The target is a liver-like fatty acid-binding protein from Diabrotica: MIPSGSYTVSDKGTFQDYLKAIGYSGDVVIFTLDVIHDGDRFTINEKHGDRVKSTTFTVGEEFDEIIMGKPVPSMASIDNDTLTIKNGDTTKTFTVTPTGLEILYKTQNASGTLIFKKD

The starting binder is a nanobody: QVQLQESGGGTVQPGGSLKLSCSAAPEKGFTIYEMGWFRQAPGQEREFVAGIEWDDGRTYYADSVKGRFTISRDNAMNAVYLQMNSVKAEDTAVYYCAAILETDIFGDNILLQYWGQGTQVTVSS

Predicted structure:
């Protein structure tokens, strides 16, 4: 299970290659995630400077994520302490690492990772 | 792809004025988070000049240009402007438009940084 805490991007991993593979050329800007959970209920705060976006969900219960400005039915699951969020044909998989966490972003045709250090 | 179109560079006398413009054409699923200007003189690293946050219009300036340069925006045109007044020889550089765009194509709000091709400003007698 991912420890509750603050995680900041420490390595862009293969995420830049993933962006190129799906048609985008910008450089990712470093950001922070607060992961907060009690059992199966999660809140993830995405922090960019003084702006925060919060998403709250319960594993196994459908929720909406906004993708391309539209609500997309999404589902979170846990398998072997790995959290996966599925929205449409994409997934995000959160895996604990020795220094923090890694997020694998995946579509049918491409994948890429961002690597976070626990603060 | 995001395209940044810069214009307004040229030669200006010391103490004179020049206005730079840059427009962005964000792809679907992208919105402007922040835009600004950097510059690079020969043999120097690229340095921040001025920036403007897109949601509230808050502006930021490097100390070296504060009081002489003014950044502004036109939300309808997706454009940012740099009014350069009281220019000095030290302002000679290639000026780059920079944009930070926000995208939600991953379900997260990811910020991506983009650069223009640059426009030359030369301050000379």
């Amino acid at each position: 299970m991912i420890p509750s805490g603050s995680y900041t991007v420490s390595d862009k991993g293969t995420f830049q290659d993933y962006l190129k593979a799906i048609g985008y050329s910008g450089d990712v800007v470093i950001f922070t995630l607060d992961v907060i959970h009690d059992g199966d209920r999660f809140t993830i705060n995405e922090k960019h400077g003084d702006r925060v976006k919060s998403t709250t969900f319960t594993v196994g219960e459908e929720f909406d994520e906004i993708i391309m400005g539209k609500p997309v039915p999404s589902m979170a699951s846990i398998d072997n302490d790995t959290l996966t969020i599925k929205n449409g044909d994409t997934t995000k998989t959160f895996t604990v690492t020795p220094t923090g966490l890694e997020i694998l972003y995946k579509t049918q045709n491409a994948s890429g990772t961002l690597i976070f250090k626990k603060d | 792809q995001v395209q940044l179109q810069e214009s307004g560079g040229g030669t200006v006398q010391p103490g004179g004025s020049l206005k730079l413009s840059c427009s962005a054409a964000p792809e679907k699923g992208f919105t402007i988070y922040e835009m600004g200007w950097f510059r690079q003189a020969p043999g120097q690293e690229r340095e921040f000049v001025a920036g403007i946050e897109w949601d509230d219009g808050r502006t930021y300036y490097a100390d070296s240009v504060k009081g002489r340069f003014t950044i502004s925006r036109d939300n309808a045109m997706n454009a940012v402007y740099l009014q350069m007044n009281s220019v000095k020889a030290e302002d000679t550089a290639v000026y780059y438009c920079a944009a930070i765009l926000e995208t939600d194509i991953f379900g997260d709000n990811i910020l991506l940084q983009y650069w223009g091709q640059g426009t030359q400003v030369t301050v000379s007698s």

The site on the target includes the helix residues Phe15, Tyr18 and Leu19, a loop from Gly23 to Val29, a polar patch around His48, Asp50 and Arg51, and surfaces around Met68, Lys92 and Tyr105. Numbering runs sequentially along each chain, without an antibody scheme, and every mutation is in the binder. None of these designs has been made or tested, so structures and outcomes alike are predictions.

## Gly107Ser/Tyr114Trp

What happens when two CDR3 residues grow: Gly107, whose backbone hydrogen-bonds to target Lys53, and Tyr114, which rests against target Ser25 and Gly26?

Predicted binding is weaker. Ser107 hydrogen-bonds to target Asn87 and Trp114 to target Ser25, but position 107 loses its Lys53 bond and binder Asp104 lets go of target Ile67, Met68 and Gly69. The new bonds may not repay these losses.

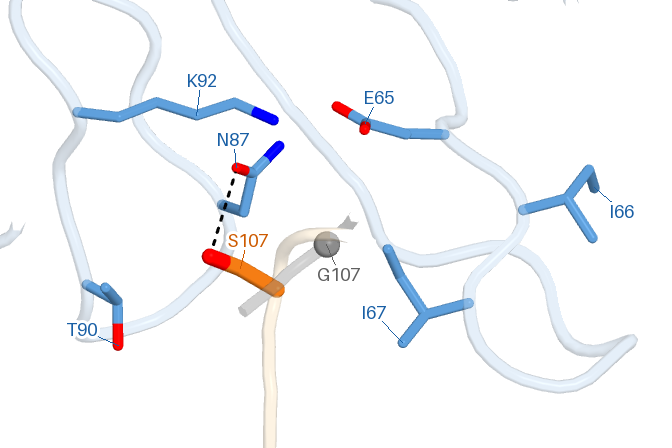
Gly107Ser near target Asn87, with the old side chain gray, the new one orange and target residues blue. Dashes in these pictures mark polar contacts in a single prediction; a bond that most other predictions lack is treated as absent in the text.

## Tyr33Asn/Leu111Thr

Binder Tyr33 in CDR1 touches target Arg51 and hydrogen-bonds to the His48 backbone, while Leu111 in CDR3 lies against target Val29 and His48. How do smaller polar residues fare?

They are expected to reduce affinity. Thr111 adds a hydrogen bond to His48, but Asn33 lacks the tyrosine's bond, and binder Phe106 leaves target Phe15 and Tyr105. Either mutation could be responsible.

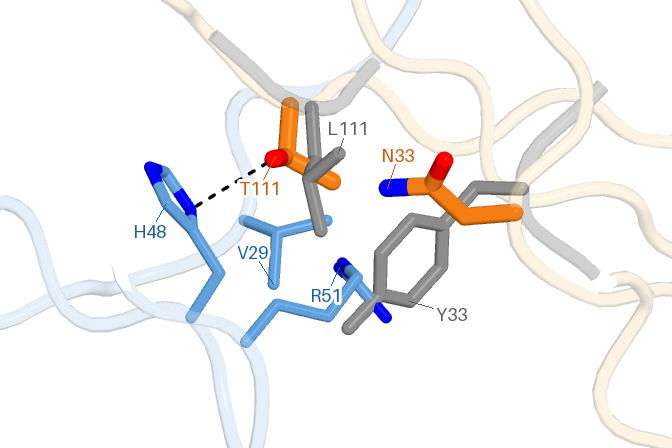
Tyr33Asn/Leu111Thr with target Val29, His48 and Arg51.

## Lys28Arg/Leu112Ala

What if binder Lys28, touching target Met68, becomes arginine, while Leu112, touching target Gly26 and Val28, becomes alanine?

The pair is inferior by the score. Arg28 keeps the Met68 contact, whereas Ala112 no longer reaches Val28, so lost hydrophobic contact is a plausible cause.

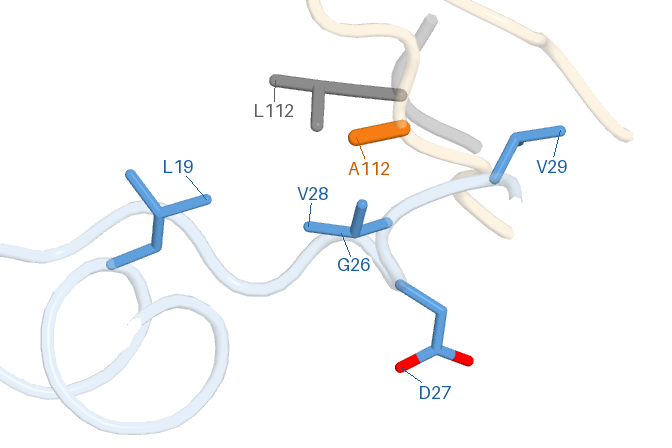
Leu112Ala beside target Gly26 and Val28.

## Lys28Pro

Can proline stand in for Lys28, which reaches from CDR1 to target Met68?

Predicted affinity is about the same, and the mutation is not kept. Pro28 only grazes Met68, suggesting that this contact contributes little.

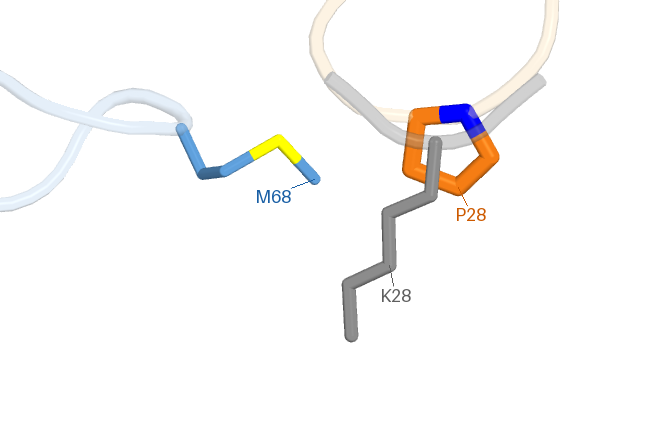
Lys28Pro and target Met68.

## Phe30Ile/Leu111Trp

Binder Phe30 in CDR1 leans on target Tyr24, and Leu111 meets target Val29 and His48. What comes of shrinking the first and enlarging the second?

This design is predicted to bind more weakly. Trp111 reaches further, to target Phe31, Glu46, Lys47 and Arg51, but Ile30 has no lasting contact and binder Asn109 loses hydrogen bonds to target His48 and Lys53. The missing aromatic contact or the added bulk may be to blame.

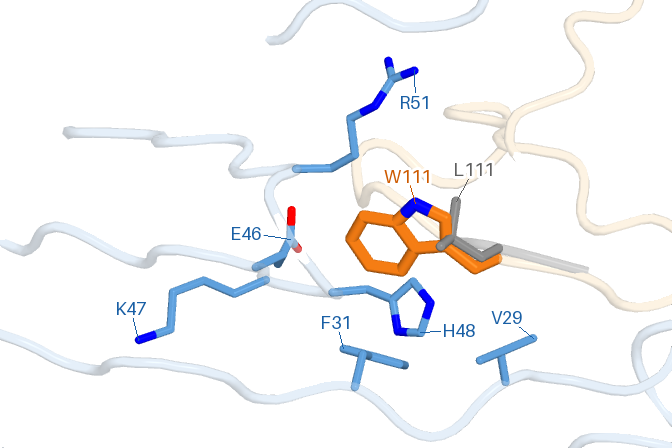
Leu111Trp among target Val29, Phe31, His48 and Arg51.

## Phe30Trp

What does a larger ring do at binder Phe30, against target Tyr24?

It leaves predicted binding essentially unchanged and is set aside. Trp30 still meets Tyr24, so either aromatic residue seems to serve.

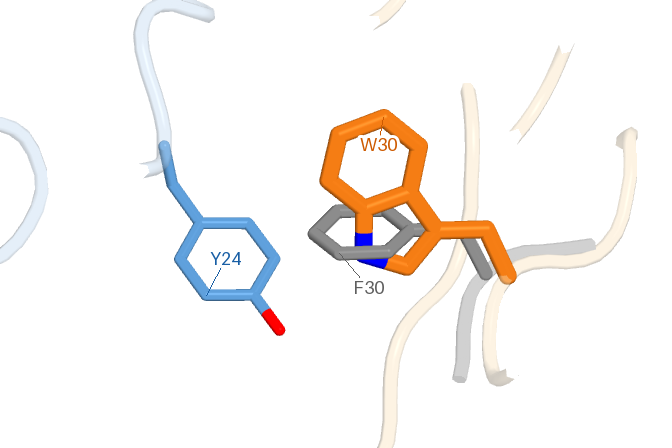
Phe30Trp beside target Tyr24.

## Asp104Val/Leu112Gln

Binder Asp104 touches target Ile67 and hydrogen-bonds to the backbone of Met68 and Gly69, while binder Leu112 covers target Gly26 and Val28. What if the first turns hydrophobic and the second polar?

Predicted affinity is lower. Val104 touches Met68 but cannot make those side-chain hydrogen bonds, while Gln112 bonds to the backbone of target Tyr24 and Gly26. The losses at 104, or the cost of burying an amide, may outweigh the gain.

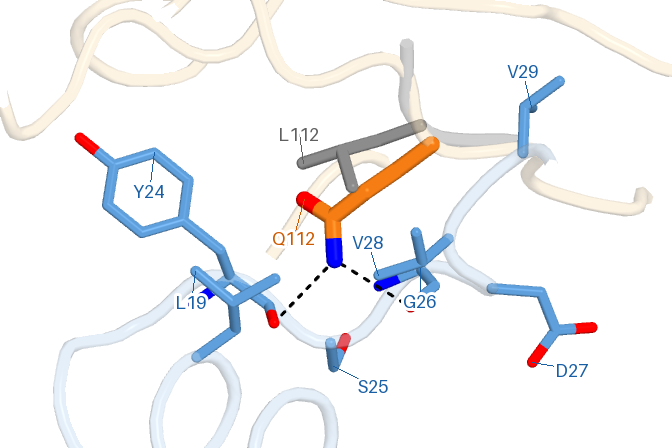
Leu112Gln along target Tyr24 to Val29.

## Gly107Ala/Leu112Tyr

How does the site take a methyl group at binder Gly107, bonded to target Lys53, together with a ring at Leu112, next to target Gly26 and Val28?

Predicted binding is far weaker. The binder shifts, both new residues merely brush the target, and binder Asp55 loses its salt bridge with target Arg51. Extra bulk at either position may prevent the original fit.

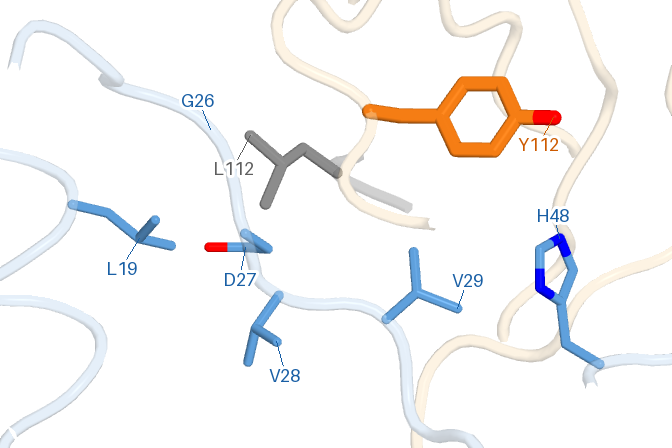
Leu112Tyr with target Gly26, Asp27, Val29 and His48.

## Phe106Leu/Asp108Ser

Binder Phe106 sits among target Phe15, Tyr18, Leu19, Ile22 and Tyr105. Binder Asp108 forms a salt bridge with target Lys92 and a hydrogen bond with Tyr105, close to Glu46 and Glu65. What follows when both shrink and the charge goes?

The pair is predicted to bind more tightly and replaces the starting nanobody as the best design so far. Leu106 contacts target Phe15, Tyr18, Ala110 and Ser111, and Ser108 meets target Phe15 and Tyr105. Binder Ile105 gains target Leu19, although binder Asp104 loses its hydrogen bonds. Relief of repulsion from the glutamates, a better hydrophobic fit, or both could explain the gain.

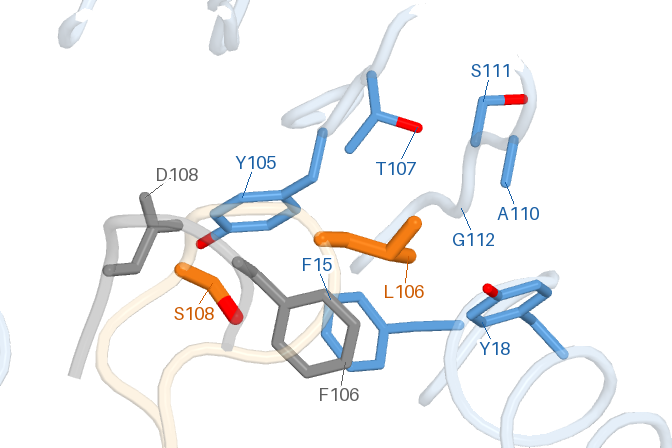
Phe106Leu/Asp108Ser near target Phe15, Tyr18 and Tyr105, with the old binder laid onto the new pose.

## Gln113Leu

Binder Gln113 pairs its backbone with that of target Asp27. Does a leucine side chain make a difference?

Predicted affinity is higher, and Leu113 joins Leu106 and Ser108 in the best design so far. The backbone bond persists, while binder Tyr33 gains contact with target His48 and Leu106 with target Thr107. Leucine makes no new contact itself, so its effect may be indirect.

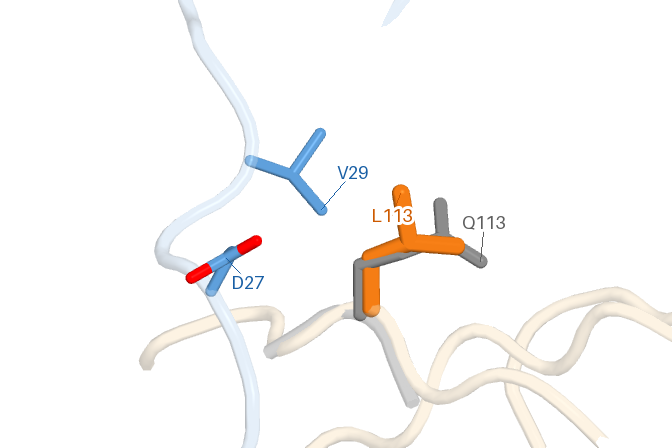
Gln113Leu with target Asp27 and Val29.

## Ile105Met/Leu112Asn

Binder Ile105 now touches target Phe15, Tyr18, Leu19 and Tyr24, and binder Leu112 touches target Tyr24, Gly26 and Val28. How do methionine and asparagine compare?

They are far inferior by the score. Met105 meets target Tyr24 and Met68 but leaves the helix residues, and Asn112 retains only Gly26. Binder Tyr33 also loses its hydrogen bonds to target Arg51. Thinner hydrophobic contact at both positions probably contributes.

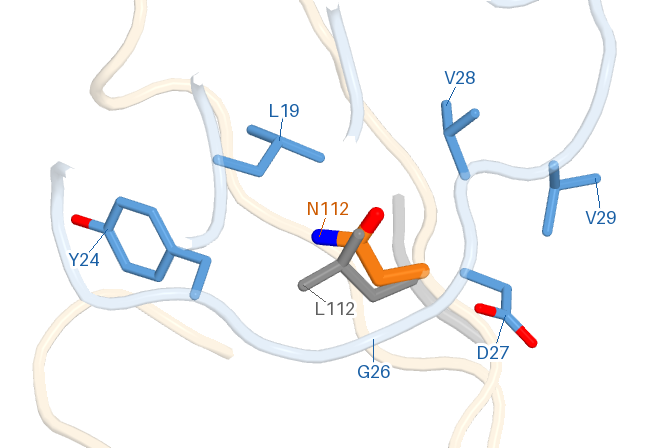
Leu112Asn near target Tyr24, Gly26 and Val28.

## Tyr114Ala

What happens without the ring of binder Tyr114, which lies over target Gly26?

The mutation is expected to reduce affinity greatly. Ala114 hardly reaches Gly26, and binder Gln1 loses its hydrogen bonds to target Gly23 and Ser25. The ring may both cover the loop and position the nanobody's N-terminus.

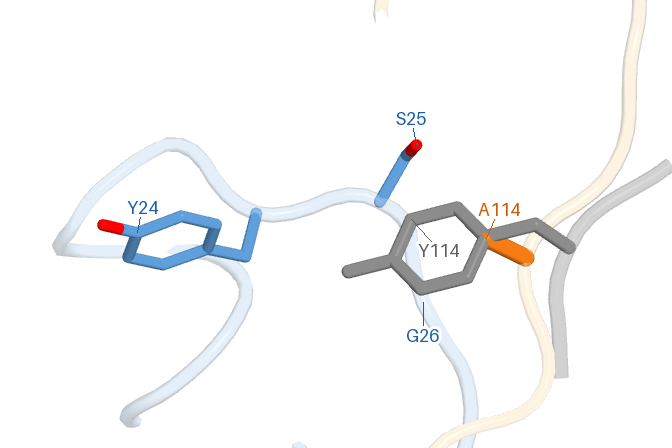
Tyr114Ala beside target Tyr24, Ser25 and Gly26.

## Tyr60His/Thr103Tyr

Binder Tyr60 in CDR2 only skims target Asp50, as Thr103 in CDR3 does target Met68. What does changing both bring?

This step gives weaker predicted binding. His60 makes no stable contact, and Tyr103 settles against target Tyr24 while binder Phe30 loses it. The two rings may compete for one surface, though the histidine could also matter.

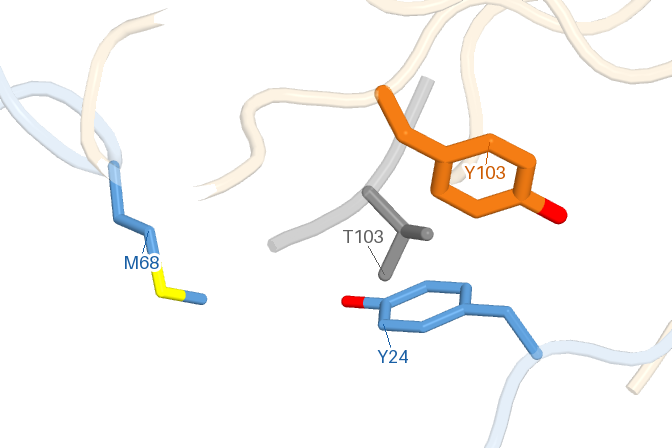
Thr103Tyr with target Tyr24 and Met68.

## Gly107His

Binder Gly107 now lies at the fringe of target Ile67 and Thr90. How does histidine do there?

Predicted affinity is lower, despite a hydrogen bond from His107 to Thr90. Binder Ile105 loses target Tyr18, which suggests that a side chain here disturbs the neighbouring CDR3 contacts.

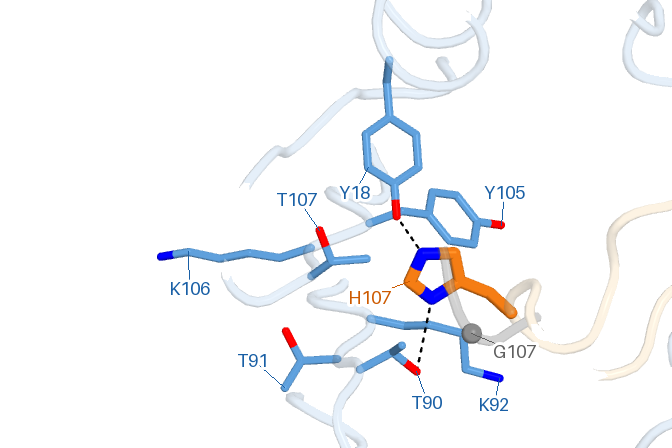
Gly107His near target Tyr18, Thr90 and Lys92.

## Tyr33Phe/Asn109Ser

Binder Tyr33 touches target His48 and hydrogen-bonds to Arg51, while binder Asn109 lies against target Ile67 and Met68, bonding to the latter's backbone. What if both are trimmed?

Predicted binding holds about level, and the pair is not adopted. Phe33 keeps a backbone bond and contact with Arg51, and Ser109 still bonds to Met68, perhaps preserving what matters most.

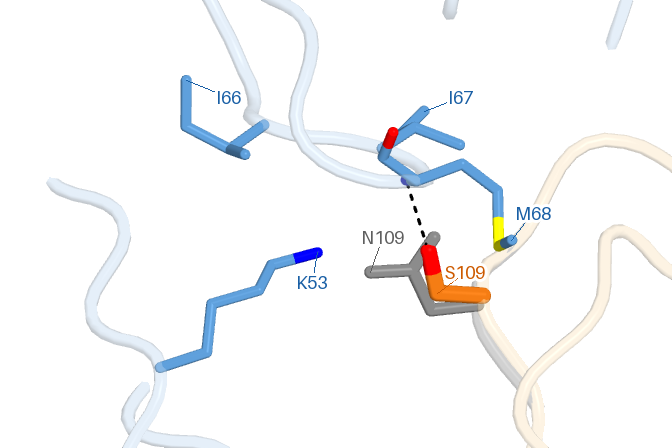
Asn109Ser beside target Ile67 and Met68.

## Ser108Gln

How does a longer neutral side chain compare with binder Ser108, which touches target Tyr105?

The two are about equal by the score, so serine stays. Gln108 adds hydrogen bonds to target Asn87 and Lys92, which may only offset the cost of immobilizing a flexible side chain.

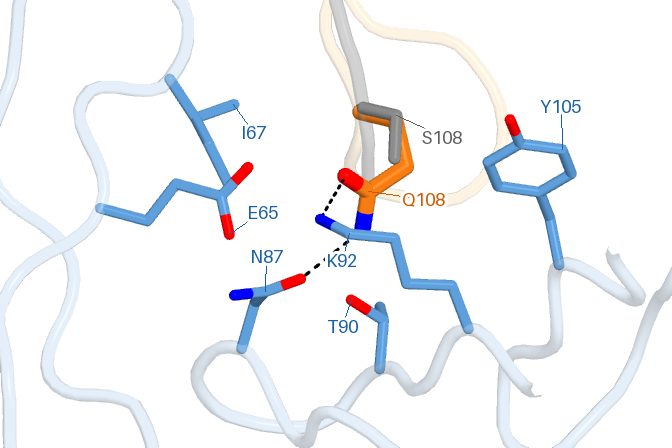
Ser108Gln with target Asn87, Lys92 and Tyr105.

## Arg58Lys

Binder Arg58 in CDR2 forms a salt bridge with target Asp50. What does lysine change?

Expected affinity scarcely moves, and arginine is retained. Lys58 makes the same bridge, so the charge seems to matter more than the group carrying it.

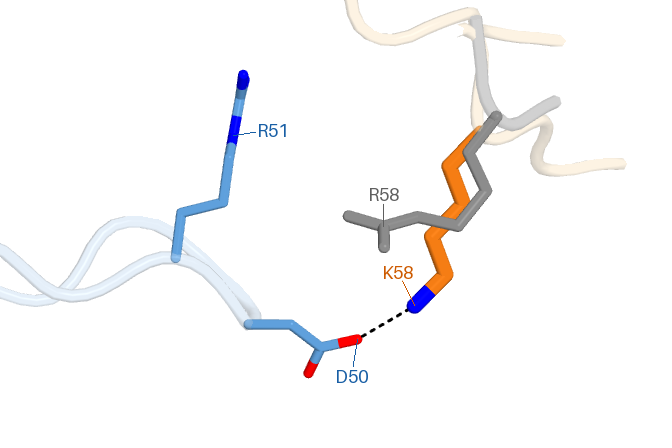
Arg58Lys near target Asp50 and Arg51.

## What the predictions favor

The best design overall carries Phe106Leu/Asp108Ser/Gln113Leu and is predicted to bind far more tightly than the start, with a confidently modelled interface: QVQLQESGGGTVQPGGSLKLSCSAAPEKGFTIYEMGWFRQAPGQEREFVAGIEWDDGRTYYADSVKGRFTISRDNAMNAVYLQMNSVKAEDTAVYYCAAILETDILGSNILLLYWGQGTQVTVSS

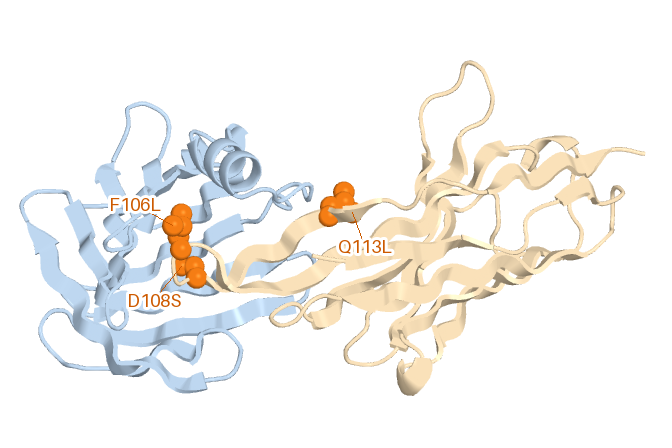
The final complex, with the target pale blue, the binder pale orange and the Phe106Leu/Asp108Ser/Gln113Leu side chains as orange spheres.

CDR3 carries most of the interface. The predictions favor aliphatic residues at binder positions 105 and 106 against target Phe15 and Tyr18, along with a neutral residue at 108, although the changes at 106 and 108 were introduced together. Along the target's Gly23 to Val29 loop, they favor leucines at binder positions 111 to 113 and tyrosine at 114. Single mutations support the choices at 113 and 114, while the evidence at 105, 111 and 112 comes from pairs.

Outside CDR3, the models accept either aromatic residue tried at binder positions 30 and 33, facing target Tyr24 and Arg51, and either positive residue at 58, facing target Asp50. They argue against removing the ring at 114 or enlarging Gly107, and every pair that replaces Leu112 lowers predicted affinity. Extra hydrogen bonds alone are a poor reason to mutate, especially where existing contacts are lost in exchange.